User: An arginine juts from a helix of my target, a Streptomyces antibiotic biosynthesis monooxygenase, and my nanobody sits against it.

Target: MIIERATFRIRAGEDDAFQGSFREAVRVISDADGLRSVRLARGVEHPGTYLALLEWDSVDDHMRFRSSEYFETWAGLLRPHYAAAPDAEHYAVVVETHPSERHDA

Starting nanobody: EVQLVESGGGLVQPGGSLRLSCAASGGTLSSYFMGWFRQAPGKEREFVAAIKVSAGLTAYADSVKGRFTISADNSKNTAYLQMNSLKPEDTAVYYCAKDDEWDRIDWGQGTLVTVSS

Predicted structure:
């Protein structure tokens, strides 16, 4: 399993629009093979900064997603809001613990 | 603007080998992948292999694993695809790509590879 970490810096005043565009982009990719989860978090110390975490079965699945024409459409949704080019890194999971799920939620 | 110059294609017999190269002009400070995609006549472009140049992280399509090897020379902004044990179904135009993650993909002009008896 691979964790993709992306960092976004968003233009002042465009936070709501970016978050909305990100929700739309996630709907476009929700059926991508090997995508397990997507999270977008807003910086607390730096509210113009966002962190996206994507879990992929493998880097191969991640690259297959990037080859599709809908990636260009999806990136077009997000790119207008960037204050700077995004930064991304990939992490292999080496320790994972799964406490019992809470069943009373 | 990034420009990608591809070379190394040609005609080979089944079981033969070829080495593709792709030289990027123009740099970026962001992280990126270099890779190849291929398109056979009447088919959609499909992923072949990619490498994250700064980290040596590689990815391969299942159909080429064990036969193709991707590598990079960061000092020359060049990626290489070593293609071994070639099959007729590998016949396609091979496009180099520079993938600036979450931003854009830049494409080369394509290099024809023909695997035929």
């Amino acid at each position: 399993m691979i964790i993709e970490r992306a960092t976004f810096r968003i233009r002042a005043g465009e936070d709501d629009a970016f978050q909305g565009s990100f929700r739309e982009a996630v709907r476009v990719i929700s059926d991508a093979d090997g995508l397990r989860s997507v999270r977008l978090a807003r910086g607390v110390e730096h509210p113009g900064t966002y962190l996206a975490l994507l879990e992929w079965d493998s880097v191969d699945d991640h690259m297959r997603f990037r080859s599709s024409e809908y990636f260009e459409t999806w990136a077009g949704l997000l790119r207008p809001h960037y204050a700077a080019a995004p930064d991304a890194e990939h992490y292999a999971v080496v320790v994972e613990t799964h406490p019992s799920e809470r069943h009373d939620a | 603007e990034v420009q990608l110059v591809e070379s190394g294609g040609g005609l080979v017999q089944p079981g033969g080998s070829l080495r593709l190269s792709c030289a990027a002009s123009g740099g970026t400070l962001s992280s990126y992948f270099m890779g190849w995609f291929r398109q056979a006549p009447g088919k959609e472009r499909e992923f072949v292999a990619a490498i994250k140049v700064s980290a040596g992280l590689t990815a391969y399509a299942d159909s080429v694993k064990g036969r193709f090897t991707i590598s990079a020379d960061n000092s020359k902004n060049t990626a290489y695809l070593q293609m071994n044990s070639l099959k007729p179904e590998d016949t396609a135009v091979y496009y180099c790509a520079k993938d600036d993650e979450w931003d854009r993909i830049d494409w080369g002009q394509g290099t024809l590879v023909t695997v035929s008896s």

How does the starting interface look?

Model: That arginine, target Arg66, forms a salt bridge with Asp99 in the binder's CDR3, numbering each chain sequentially rather than by an antibody scheme. All structures and outcomes here are computed predictions, untested by experiment. Each mutant is compared with the template, the best design so far.

User: What does p.Lys52Tyr do in CDR2?

Model: It is predicted to bind far worse. Binder Lys52 hydrogen-bonds to the backbone of target Ala88, whereas the mutant has no reliable modelled placement. A rigid aromatic ring may be too bulky here.

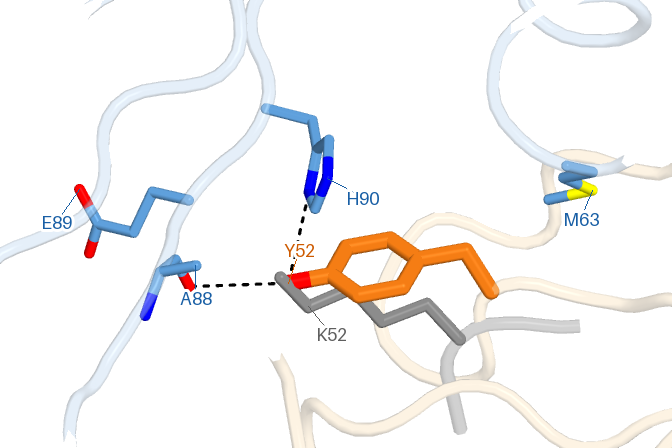
Close-up of p.Lys52Tyr near target Met63, Ala88 and His90, with the old side chain gray, the new one orange and target residues blue. Dashes in these pictures mark polar contacts in a single prediction; some don't hold up in repeat predictions, and the text doesn't count them.

User: And p.Trp102His in CDR3?

Model: A large predicted loss. Binder Trp102 hydrogen-bonds to target Glu4 and nestles among Ala6, Phe8, Leu54, Trp74, Leu78 and Pro86. The mutant cannot be placed confidently; smaller, more polar histidine probably fills that hydrophobic pocket poorly.

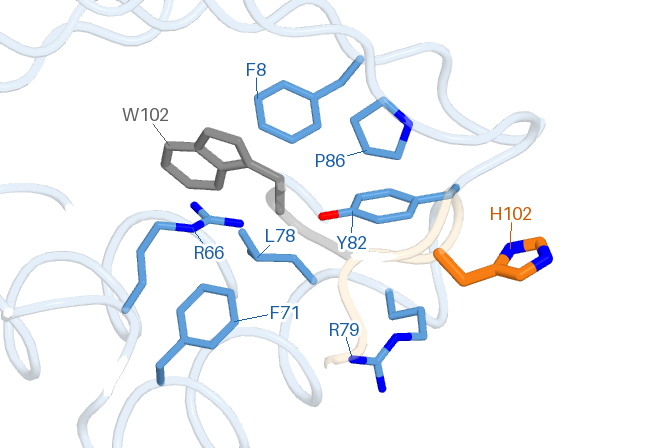
p.Trp102His laid onto the earlier design's pose, with target Phe8, Leu78, Tyr82 and Pro86.

User: Next door, p.Asp103Gly?

Model: The mutant ranks far worse. Binder Asp103 holds target Arg79 through a salt bridge and a backbone hydrogen bond. Glycine removes the charge and may loosen the loop, and no dependable pose emerges.

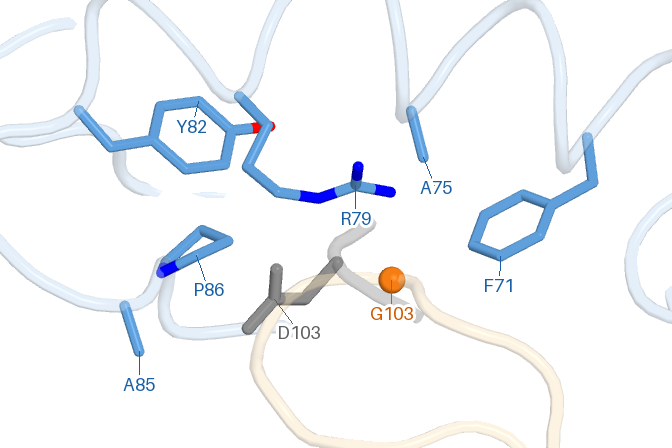
p.Asp103Gly with target Phe71, Ala75 and Arg79.

User: How about p.Ser31Asp in CDR1?

Model: It is expected to be a weaker binder. Ser31 hydrogen-bonds to the backbone of target Ala88. The mutant's position is uncertain, but its new charge could be unwelcome near target Asp87.

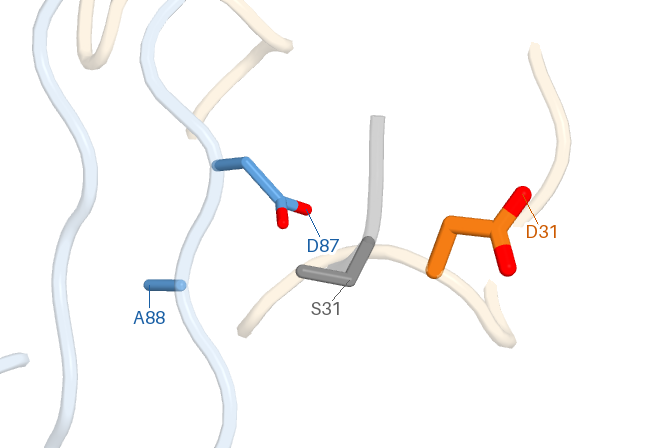
p.Ser31Asp with target Asp87 and Ala88.

User: What happens with p.Ala59Leu in CDR2?

Model: The modelled interface deteriorates sharply. Binder Ala59 lies against target Val59, Asp60 and Met63. Leucine yields no trustworthy pose, perhaps because there is room for little beyond a methyl group.

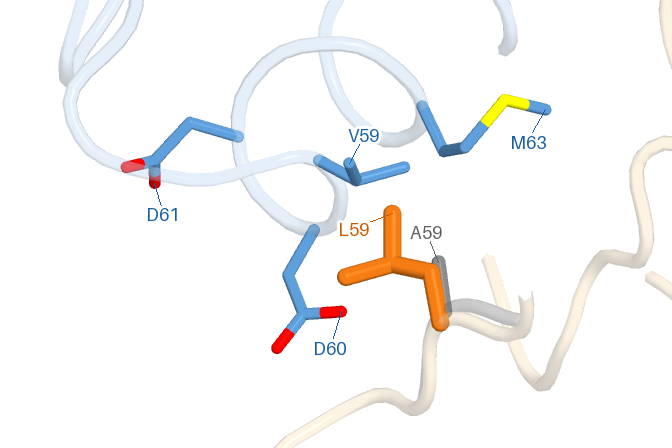
p.Ala59Leu laid onto the earlier design's pose, with target Val59, Asp60 and Met63.

User: And p.Ile105Arg in CDR3?

Model: A predicted gain, and this mutant becomes the template. Isoleucine touches target Phe71. Arginine instead forms a salt bridge with Glu72 and hydrogen-bonds to the backbone of Arg66 and Ser67, which apparently outweighs the like charge of Arg66 nearby.

The nanobody also shifts. Its Phe33 leaves target His90 and gains Arg66 and Ser67, its framework Phe47 trades Met63 for Ser67, and its Ser31 loses the bond to Ala88.

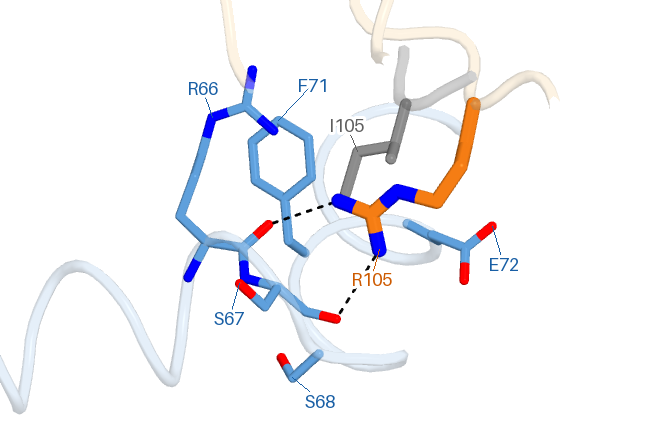
p.Ile105Arg with target Arg66, Ser67, Phe71 and Glu72.

User: What about p.Phe33Asp in CDR1?

Model: It ranks worse. The binder's ring covers target Met63, Arg66 and Ser67, while aspartate offers only a salt bridge with Arg66. The charge pair seems not to repay the lost packing.

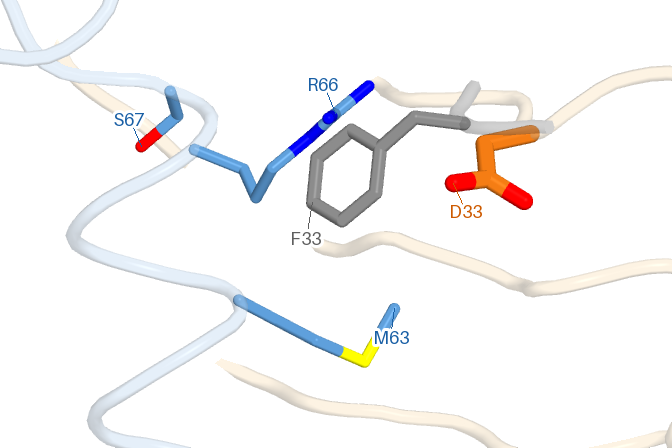
p.Phe33Asp with target Met63, Arg66 and Ser67.

User: Back in CDR2, p.Lys52Leu?

Model: This is expected to be a much stronger binder, and it becomes the template, retaining Arg105. Lysine hydrogen-bonds to target His90 and the Ala88 backbone. Leucine gives up both and settles against Met63 and Arg66. A medium-sized hydrophobic side chain plausibly suits the methionine and the arginine's carbon stem, and it removes a positive charge near Arg66.

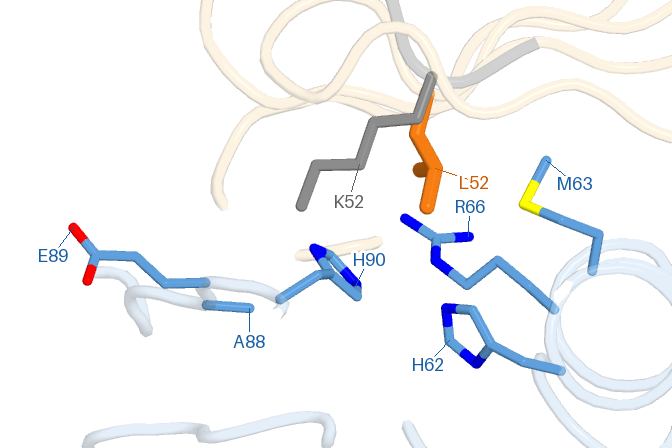
p.Lys52Leu with target Met63, Arg66, Ala88 and His90.

User: How does p.Ala50Met fare, also in CDR2?

Model: It is predicted to bind much worse. Binder Ala50 only grazes target Met63 and Ser67; methionine presses on both and on Arg66. Binder Phe33 swaps Ser67 for Met63, Leu52 loses Arg66, and Leu57 loses His90. The added bulk seems to displace its neighbours.

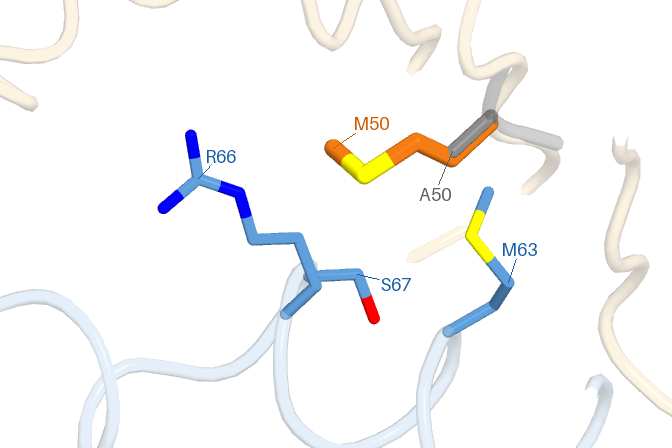
p.Ala50Met with target Met63, Arg66 and Ser67.

User: And p.Asp99Asn in CDR3?

Model: The modelled interface deteriorates. The salt bridge with target Arg66 disappears, leaving asparagine just brushing Arg66 and Phe71, and binder Leu52 also loses Arg66. Since the two side chains are similar in shape, charge is probably what matters.

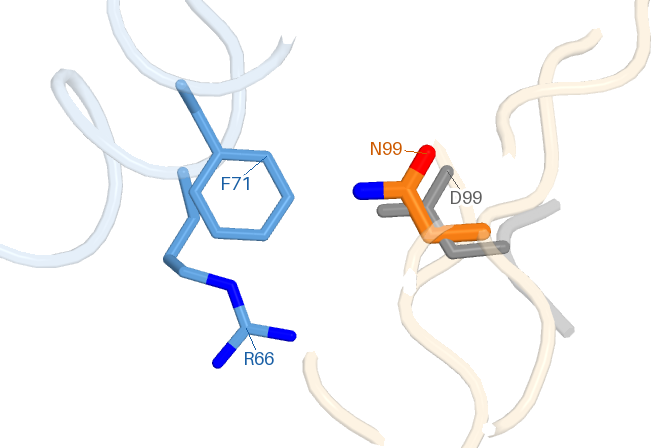
p.Asp99Asn with target Arg66 and Phe71.

User: Binder Arg104 in CDR3 sits near target Arg79. What does p.Arg104Asp do?

Model: It ranks far worse. Arg104 rests against Arg79 despite their like charges, and aspartate gives no credible pose. The contacts don't settle why, though the arginines' packing may matter more than their repulsion.

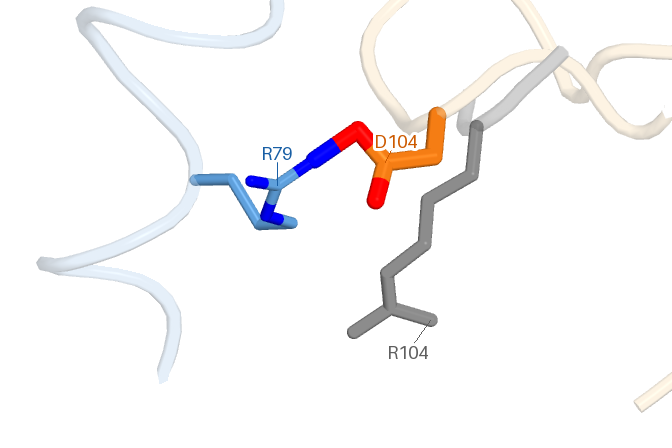
p.Arg104Asp with target Arg79.

User: What about p.Leu52Ser?

Model: A predicted loss. Serine keeps leucine's contact with target Met63 but not Arg66, probably being too short. New contacts from binder Phe33 to Met63 and Asp99 to Arg66 do not compensate.

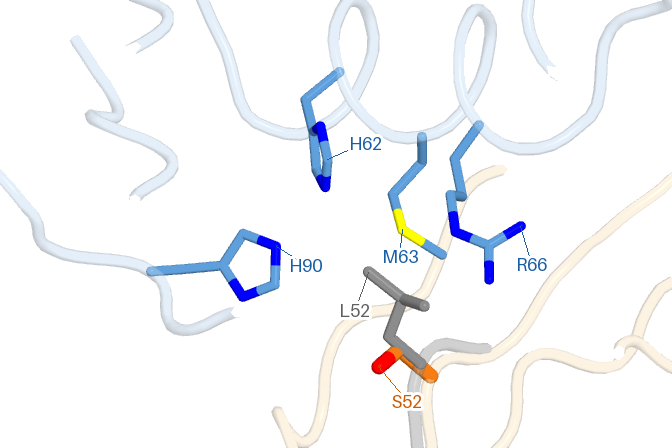
p.Leu52Ser with target Met63, Arg66 and His90.

User: And p.Leu52Val?

Model: It is expected to be a weaker binder than the template. Valine likewise touches target Met63 and misses Arg66, suggesting that the position needs leucine's reach as well as hydrophobicity.

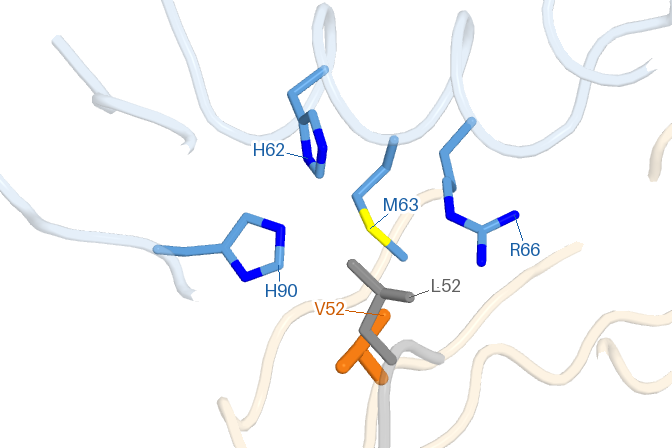
p.Leu52Val with target Met63, Arg66 and His90.

User: What does p.Arg105Gly do?

Model: The predicted loss is large. Glycine can supply neither the salt bridge to target Glu72 nor the side-chain hydrogen bonds to the Arg66 and Ser67 backbone, and the pose becomes unreliable.

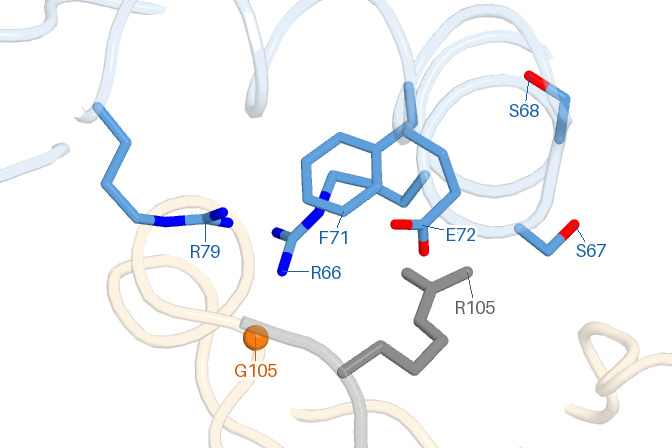
p.Arg105Gly with target Arg66, Ser67 and Glu72.

User: And p.Arg105Leu?

Model: It ranks far worse. Leucine still touches target Glu72 but makes none of arginine's polar bonds. Binder Leu52 moves from Arg66 to His90, and Phe33 gains Met63. Hydrophobic contact alone appears insufficient here.

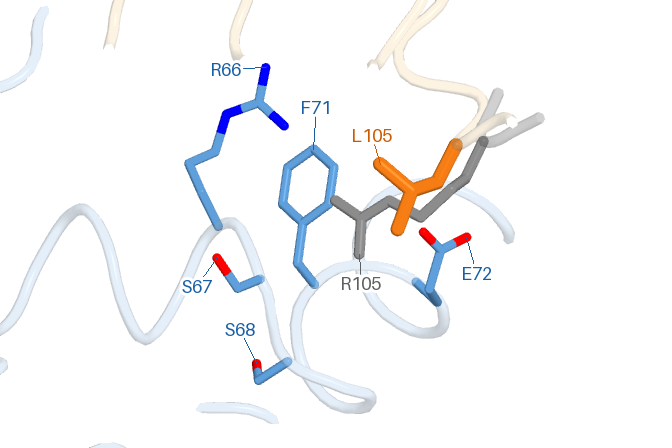
p.Arg105Leu with target Arg66, Ser67 and Glu72.

User: How about p.Arg105Tyr?

Model: The modelled interface deteriorates greatly. Tyrosine hydrogen-bonds to target Arg66, including its backbone, and leans on Phe71, but loses Glu72 and Ser67. Again binder Leu52 loses Arg66 while Phe33 gains Met63. Arginine's combination of charge and hydrogen-bond donors seems hard to replace.

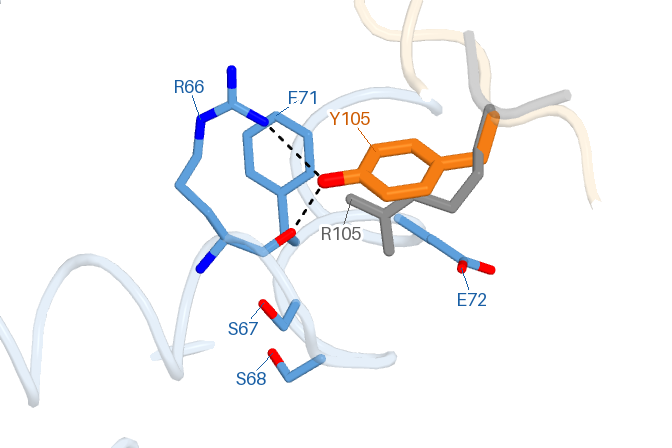
p.Arg105Tyr with target Arg66, Ser67, Phe71 and Glu72.

User: And p.Leu57Lys in CDR2?

Model: It is predicted to bind far worse. Leucine spans target Val59, Met63 and His90, whereas lysine keeps only Val59. Binder Leu52 loses Arg66, and framework Asp62 loses its salt bridge with target Arg64. A charged tip probably suits this largely nonpolar patch poorly.

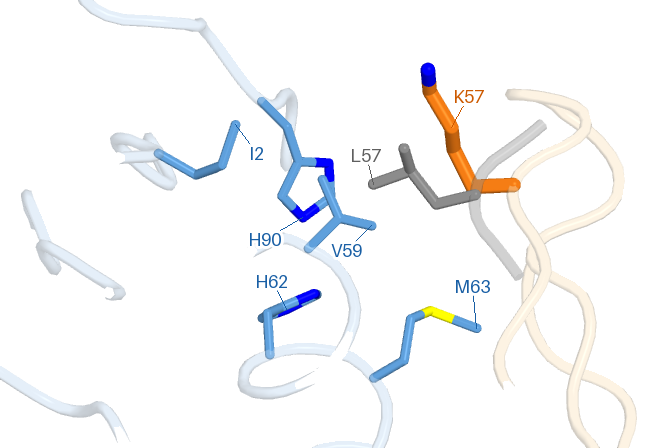
p.Leu57Lys with target Val59, Met63 and His90.

User: Which design ranks best overall?

Model: The one carrying the replacements p.Ile105Arg and p.Lys52Leu. It ranks far better than the start, and its predicted interface is confident.

Final nanobody: EVQLVESGGGLVQPGGSLRLSCAASGGTLSSYFMGWFRQAPGKEREFVAAILVSAGLTAYADSVKGRFTISADNSKNTAYLQMNSLKPEDTAVYYCAKDDEWDRRDWGQGTLVTVSS

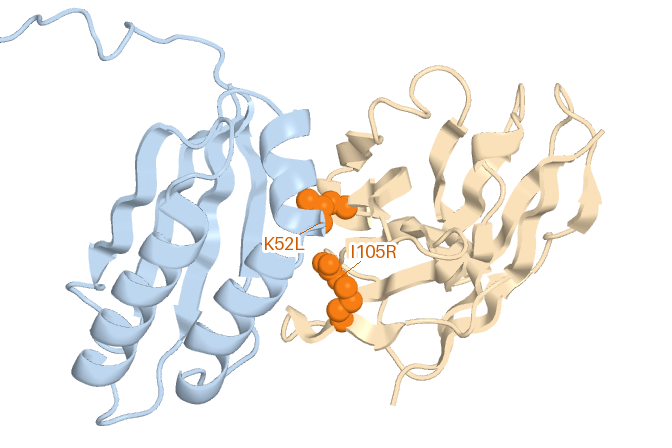
The whole final complex, with the target pale blue, the binder pale orange and the side chains that differ from the start as orange spheres.

User: So what does this target want from a binder?

Model: The predictions favor surrounding target Arg66 with both charge and packing: binder Asp99 and Asp103 form salt bridges with it, while Phe33 and Leu52 lie against it. Leucines at binder positions 52 and 57 cover the Met63 patch, and binder Arg105 ties target Glu72 to the backbone of Arg66 and Ser67.

They also favor keeping binder Trp102, Asp103 and Arg104 around target Arg79, although the tryptophan was only varied in the starting pose and now lies along Arg79, Tyr82, Ala84 and Ala85. At the edge, binder Asp62 and Lys65 pair with target Arg64 and Asp60.

In the binder, they argue against enlarging the alanines at 50 and 59, putting aspartate at 31, 33 or 104 or lysine at 57, shortening Leu52, or removing the charge at 99, 103 or 105. A new contact appears to help only if it is worth more than those it displaces.